# Side-chain replacements in a minibinder for a DUF2175 domain-containing protein

The starting design is a helical minibinder of 93 residues that lays its second helix across the target, a DUF2175 domain-containing protein, with its first and third helices touching on either side.

Target sequence: MAQFKCYECSRDVNTGQKFTFTKKGSVHYDCFVSSKRKTIDPEKAEMLRTLSLILDSELTHLLNLLRISPEDEASKEIEKSKYKEIEKAAGETTRRIDEL

Starting binder sequence: SDEMRAKLLAGLAPEESAIFDKFDGMVDKAESAEDLEDIEFVFRFIIRSKVVGLLGDMGANSPEDDKAADEVVDLYYDRLEARANKRLAELNQ

In silico complex, binder last:
Amino acid sequence: MAQFKCYECSRDVNTGQKFTFTKKGSVHYDCFVSSKRKTIDPEKAEMLRTLSLILDSELTHLLNLLRISPEDEASKEIEKSKYKEIEKAAGETTRRIDEL
Amino acid sequence: SDEMRAKLLAGLAPEESAIFDKFDGMVDKAESAEDLEDIEFVFRFIIRSKVVGLLGDMGANSPEDDKAADEVVDLYYDRLEARANKRLAELNQ
């Protein structure tokens, strides 16, 4: 049961949606990028576009992993390891966008 | 690596009680395995995001730093997972 609100749109953040976290709290992917685009210096716009595409891919990958429910232990371990890798990458990409 | 782990734990400590109070409460109210999986996913991502931010603030990006970060995330996650597993057992009664 989701108990988090997007700090941009005030609507619920659910596990089926692309979302991330910043120091301001939880935020939908689209809301995060759109808000940043509105305030970004034009000289940084290409970097924002690049990092946003990377984050989109990372969050999509996490959603796909969440939907896999393997039953055997070897498959569970592979999924768990990949979750960790992508969580780290998404956190780093989010931070880089936030610091623009 | 032991030093970095200690720094990350110190960085999380001010918020630790509030984080677990909130998530433990959500676990205790969960009504299905799916609810628990959702709660655990959100928790892990929040902890990961905070740890990544702490590493960034320190300028730390070595493989040893990443390993320390993984250990801290796992430590926090394991505690919530234990509570989630207990709740799941109750739901299966």
């Amino acid at each position: 049961m989701a108990q988090f609100k997007c700090y941009e749109c005030s609507r619920d953040v659910n596990t089926g949606q692309k979302f991330t976290f910043t120091k301001k709290g939880s935020v939908h992917y689209d809301c995060f990028v759109s808000s940043k685009r509105k305030t970004i210096d034009p000289e940084k716009a290409e970097m924002l576009r690049t990092l946003s595409l990377i984050l989109d891919s990372e969050l999509t990958h996490l959603l796909n992993l969440l939907r896999i429910s393997p039953e055997d232990e070897a498959s569970k371990e592979i999924e768990k390891s990949k979750y960790k890798e992508i969580e780290k990458a998404a956190g780093e990409t989010t931070r880089r966008i936030d610091e623009l | 690596s032991d030093e970095m782990r200690a720094k990350l734990l110190a960085g999380l400590a001010p918020e630790e009680s509030a984080i677990f109070d909130k998530f433990d409460g959500m676990v205790d109210k969960a009504e299905s395995a799916e609810d628990l999986e959702d709660i655990e996913f959100v928790f892990r991502f929040i902890i990961r995001s905070k740890v990544v931010g702490l590493l960034g603030d320190m300028g730390a990006n070595s493989p040893e730093d990443d390993k320390a970060a993984d250990e801290v995330v796992d430590l926090y996650y394991d505690r919530l997972e234990a509570r989630a597993n207990k709740r799941l057992a109750e739901l299966n009664q």

In the middle, binder Phe41, Val42, Phe45 and Ile46 cover a largely hydrophobic surface that includes target Phe4, Phe19, Phe21, Leu59 and Leu66. Helix 1 rests against the target's N-terminus. Along a charged target helix, binder Arg44 pairs with Glu87, while binder Asp57, Asp70 and Asp74 pair with Arg95, Lys88 and Lys84, respectively.

Nothing here is measured: both the structures and each change's effect on binding are computed. Each variant is built on and compared with the parent, meaning the best design so far.

## The polar rim

The first variant combines Asp57→Gln in helix 2 with Asp74→Trp in helix 3, replacing the salt-bridge partners of target Arg95 and Lys84. It scores far below the parent. The complex cannot be modelled reliably, so the new contacts are unknown. Removing negative charge opposite a basic surface is a plausible cause, but the two replacements cannot be judged separately.

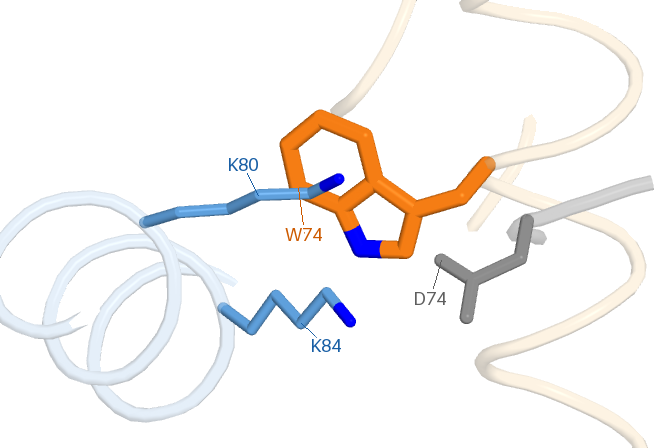
Asp74→Trp near target Lys80 and Lys84, with the old side chain in gray, the new one in orange and target residues in blue. Here and below, any dashes link polar atoms that lie close in one sampled model; the description keeps to bonds found in a majority of the models.

Glu37→Lys reverses a charge early in helix 2, where the glutamate has no lasting contact with the target. Computed binding goes up, and this variant becomes the parent. Lys37 lies against target Leu66 and hydrogen-bonds to Ser69 and the backbone of Ile68. Lysine probably suits this spot because its hydrocarbon stem can cover the leucine while its amino group donates hydrogen bonds to the loop, which a carboxylate cannot do.

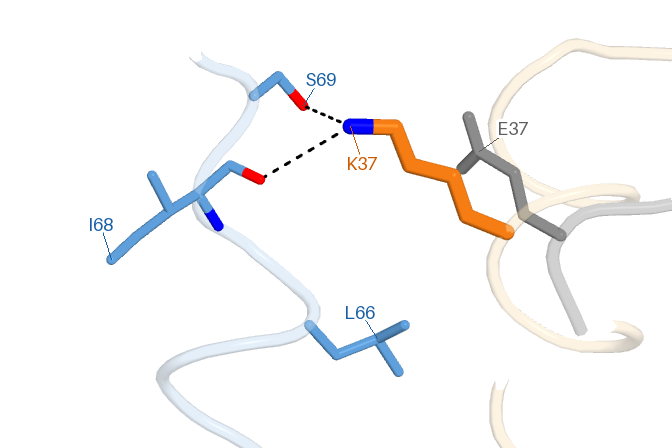
Glu37→Lys beside target Leu66, Ile68 and Ser69.

## The central face of helix 2

Binder Phe45 sits among target Thr20, Phe21, Leu59 and Ala90, and Phe45→Trp enlarges its ring. The replacement is predicted to destabilize the complex. Tryptophan keeps those neighbours and reaches target Leu62, but binder Asp57 loses its salt bridge to Arg95. The bigger ring may shift the helix enough to disturb contacts farther along.

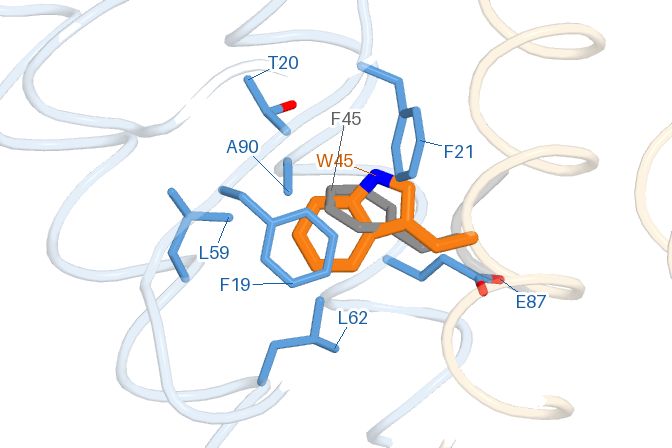
Phe45→Trp among target Phe19, Thr20, Phe21, Leu59, Leu62 and Ala90.

The next variant puts Phe45→Val into the same pocket, together with Asp38→Lys, where the aspartate touches and hydrogen-bonds to target Thr15. The modelled interface deteriorates. Lys38 still touches Thr15 but without the hydrogen bond, Val45 reaches only target Phe21, and the Asp57 bridge is lost again. An underfilled pocket is a likely contributor, although the charge reversal could also matter.

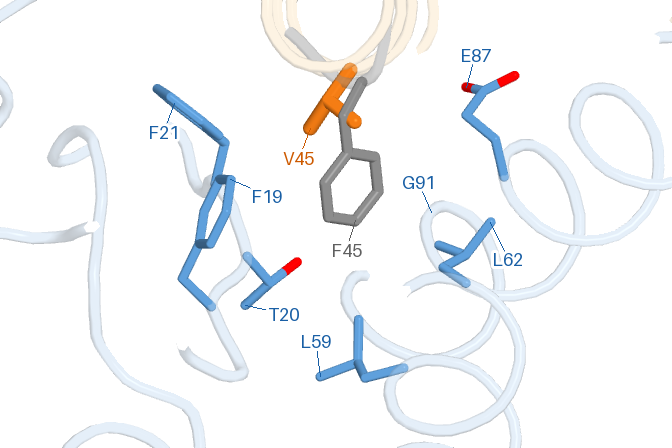
Phe45→Val with target Phe19, Thr20, Phe21, Leu59 and Leu62.

Farther along, Val52→Arg replaces a small side chain that rests on target Gly91 and Glu92. Computed binding goes down sharply, and no dependable arrangement of the two chains emerges. Glycine lets another helix approach closely, so arginine may lack room. It would also bring positive charge near target Lys88 and Arg95.

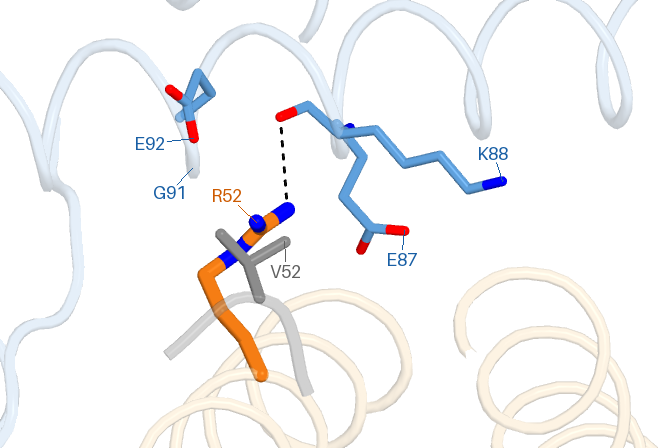
Val52→Arg opposite target Glu87, Lys88, Gly91 and Glu92.

## Helix 1 and the periphery

Met26→Leu alters a helix 1 residue that touches target Gln3. This variant scores below the parent. Leu26 makes no consistent contact, which suggests that methionine's longer, flexible chain reaches the target's N-terminus where a branched one falls short.

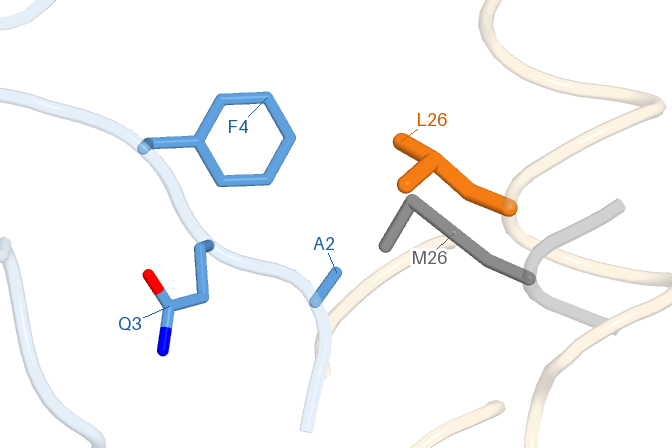
Met26→Leu near target Ala2, Gln3 and Phe4.

One turn away, Lys22→Trp replaces a lysine that leans on target Phe4 and hydrogen-bonds to the backbone of Gln3. Computed binding is about the same, and the parent keeps lysine. Trp22 touches target Ala2 and Phe4 but gives up the hydrogen bond. Other contacts rearrange, with binder Phe43 meeting Phe4 as binder Phe23 leaves it, so gains and losses may cancel.

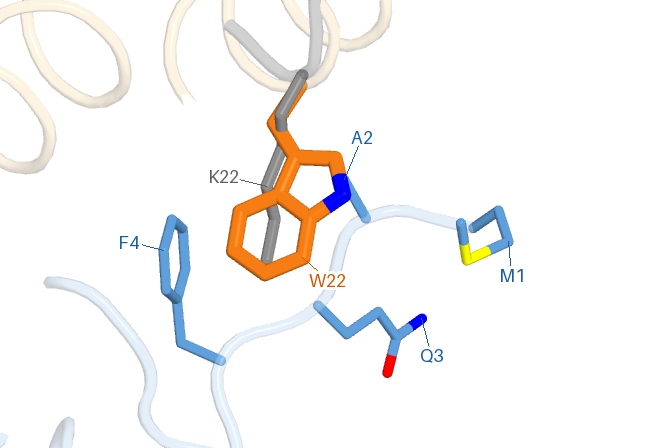
Lys22→Trp beside target Met1, Ala2, Gln3 and Phe4.

Met58→Leu changes a residue late in helix 2 that has no regular partner on the target. The variant scores roughly level with the parent and is not kept. Leucine also stays out of contact, which probably explains why this exchange matters at position 26 and hardly at all here.

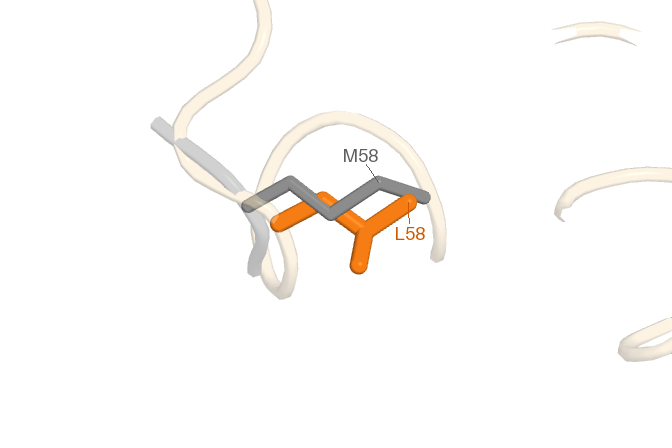
Met58→Leu, with no target residue close enough to draw.

## Along the target's helices

Val52→Leu adds one carbon to the side chain lying over target Gly91 and Glu92. The modelled interface deteriorates. Leucine touches the same residues, and binder Val42 gains contact with target Phe21, but the bridge from binder Asp57 to Arg95 disappears. Together with the arginine result, this suggests a tight spot where extra bulk pushes the helices apart.

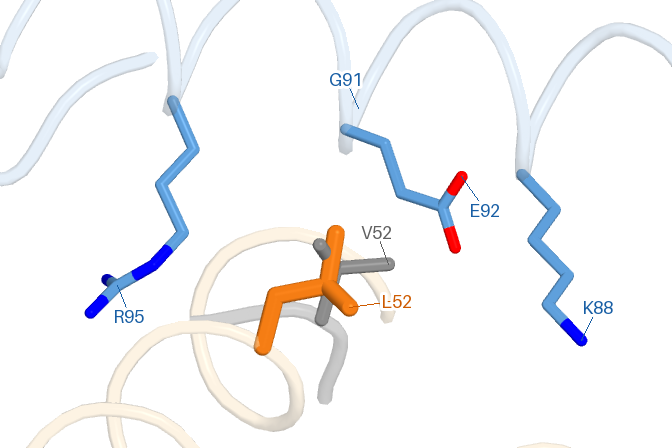
Val52→Leu opposite target Lys88, Gly91, Glu92 and Arg95.

Binder Arg44 lies along target Tyr83 and Glu87 and forms a salt bridge with the latter. With Arg44→Met, computed binding goes down. Methionine keeps both neighbours and adds target Lys84, but it cannot pair with Glu87, and the Asp57 bridge is lost too. Arginine's charge appears to supply something that a long nonpolar chain cannot.

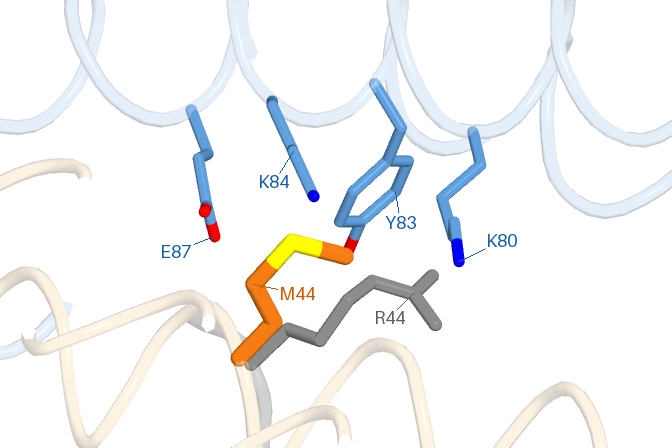
Arg44→Met with target Lys80, Tyr83, Lys84 and Glu87.

On helix 3, Asp70→Tyr exchanges the salt-bridge partner of target Lys88 for an aromatic ring. This is predicted to destabilize the complex severely. The binder's placement is too uncertain to read contacts from, so lost charge pairing and added bulk both remain possible causes.

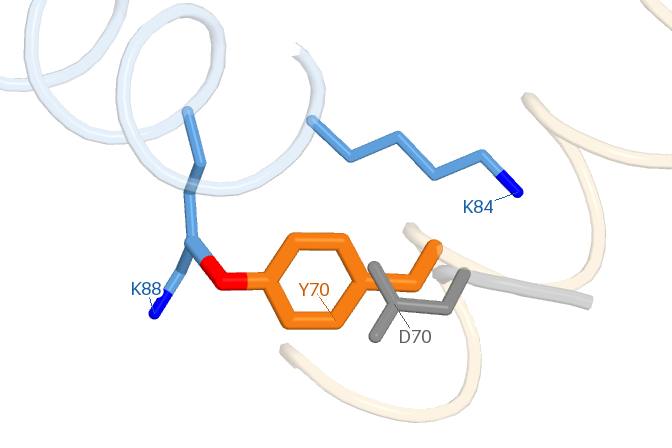
Asp70→Tyr near target Lys84 and Lys88.

Phe41→Ile replaces a ring in contact with target Leu62 and Leu66. The variant scores below the parent. Ile41 retains only Leu66, and binder Lys37 loses its hydrogen bond to the backbone of target Ile68. Isoleucine is hydrophobic too, but it seems to lack the reach to span this patch.

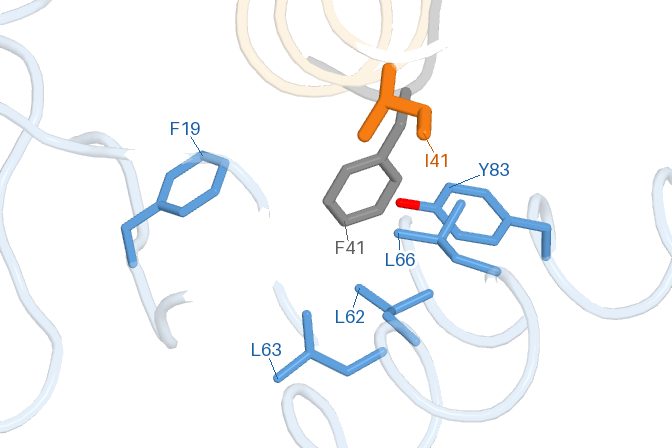
Phe41→Ile among target Phe19, Leu62, Leu63, Leu66 and Tyr83.

## The target's loops, strand and Arg95

Gly53→Asn adds a side chain where the binder only grazes target Arg95. Computed binding goes up by a large margin, giving a new parent. Asn53 hydrogen-bonds to Arg95 through both backbone and side chain and rests against target Lys23. Elsewhere, binder Phe45 gains contact with target Leu62, and binder Asp70 with Lys84. Asparagine probably fills an empty polar space without repelling the basic residues around it.

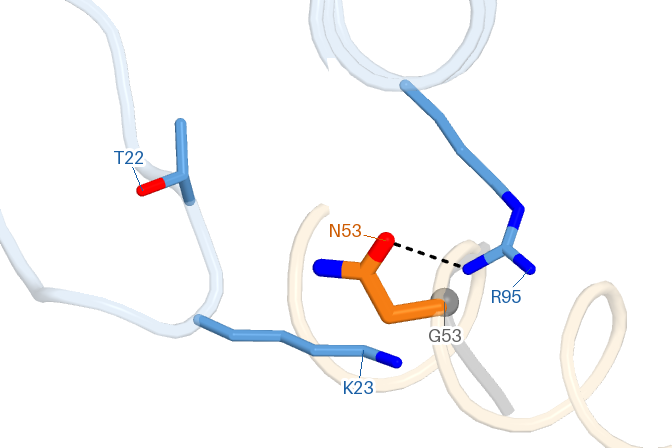
Gly53→Asn beside target Thr22, Lys23 and Arg95.

Met26→Leu now appears alongside Lys37→Glu. In this parent, Met26 touches target Met1, Gln3 and Phe4, while Lys37 lies on target Leu66, hydrogen-bonds to its backbone and to Ser69, and pairs with Glu79. The combination is predicted to destabilize the complex. Leu26 contacts only target Ala2, and Glu37 merely brushes Ser69, perhaps repelled by Glu79. The earlier single replacements suggest that both contribute, in unknown shares.

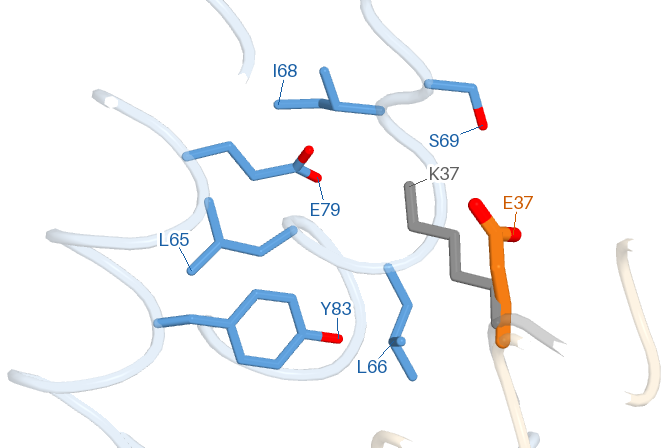
Lys37→Glu with target Leu65, Leu66, Ile68, Ser69 and Glu79.

Ile46→Leu moves the branch point of a side chain touching target Phe4 and Phe21. The modelled interface improves, and Leu46 is carried forward. It contacts only Phe21, but binder Ser49 now hydrogen-bonds to that residue's backbone. The different shape may let helix 2 settle better against the target's strand, so the benefit could come through a neighbour.

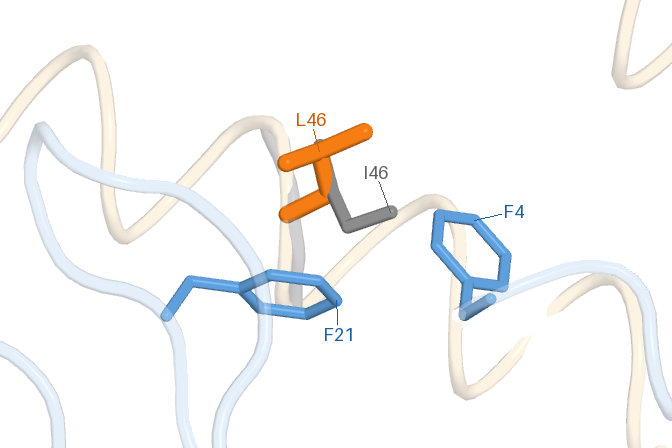
Ile46→Leu beside target Phe4 and Phe21.

Glu34→Gln in helix 2 and Leu80→Ile in helix 3 both change residues with no persistent target contact. The pair scores above the parent, and both are kept. Gln34 hydrogen-bonds to the backbone of target Leu66, while binder Lys37 shifts its backbone hydrogen bond from Leu66 to Leu65. Ile80 remains out of contact. An amide can donate to a carbonyl where glutamate cannot, which is a plausible explanation, but neither replacement is tested alone.

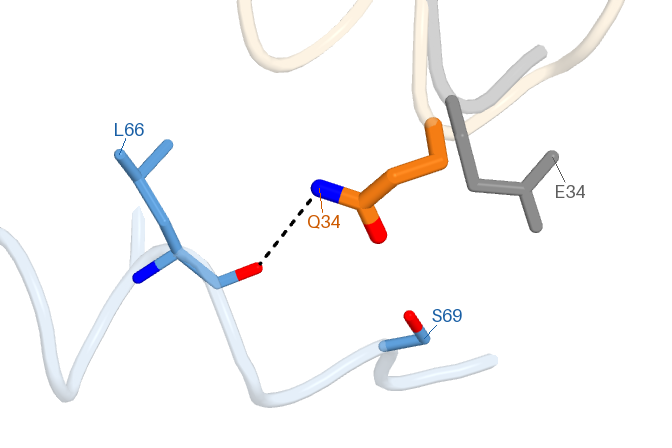
Glu34→Gln near target Leu66 and Ser69.

Val52→Arg is paired with Asp57→Lys in a parent where Val52 touches target Gly91, Glu92 and Arg95, and Asp57 bridges to target Lys23 and Arg95. The modelled interface deteriorates greatly. Arg52 hydrogen-bonds to the Gly91 backbone but puts its charge beside Arg95, Lys57 finds no partner, and binder Asn53 loses its hydrogen bonds to Arg95. Repulsion probably contributes. Since Val52→Arg alone is very costly in an earlier parent, the share due to Lys57 is unclear.

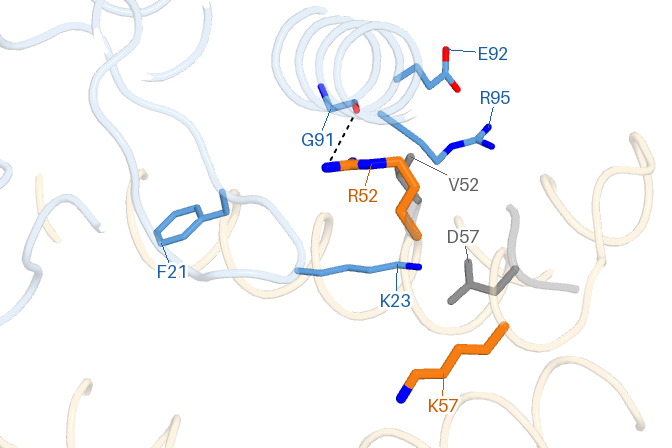
Val52→Arg and Asp57→Lys with target Phe21, Lys23, Gly91, Glu92 and Arg95.

## The interface as a whole

The best design carries Glu34→Gln, Glu37→Lys, Ile46→Leu, Gly53→Asn and Leu80→Ile. It scores far above the starting design, and its interface is predicted with confidence.

Final binder sequence: SDEMRAKLLAGLAPEESAIFDKFDGMVDKAESAQDLKDIEFVFRFLIRSKVVNLLGDMGANSPEDDKAADEVVDLYYDRIEARANKRLAELNQ

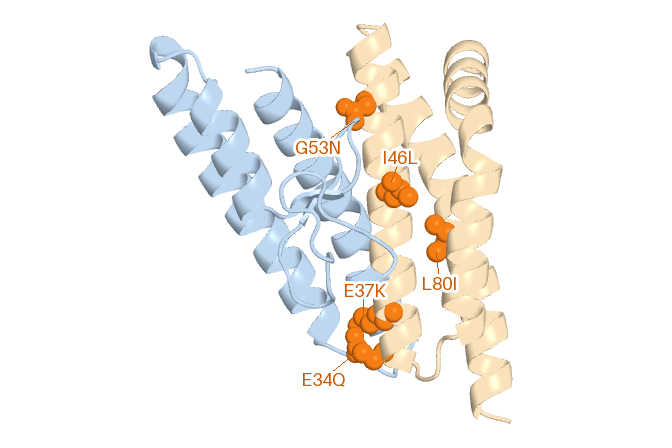
The final complex, with the target in pale blue, the binder in pale orange and side chains that differ from the start as orange spheres.

The predictions favor a closely fitted hydrophobic face on binder helix 2: phenylalanine at 41 and 45, leucine at 46 against target Phe21, and a compact valine at 52 over target Gly91. Shape seems to matter as much as hydrophobicity, since Ile41, Trp45 and Leu52 each lower computed binding.

Around that face, they favor hydrogen-bond donors: asparagine at 53 for target Arg95, and lysine at 37, possibly helped by glutamine at 34, for the stretch around target Leu66. On helix 1, methionine is preferred to leucine at 26, while 22 tolerates tryptophan.

The favored charges complement the target's, with arginine at 44 facing Glu87 and aspartates at 57, 70 and 74 facing its basic residues, although 57 and 74 are tested only in combinations. By these predictions, the things to avoid are trading those salt bridges for neutral bulk, crowding positions 45 and 52, and placing positive charge beside target Arg95.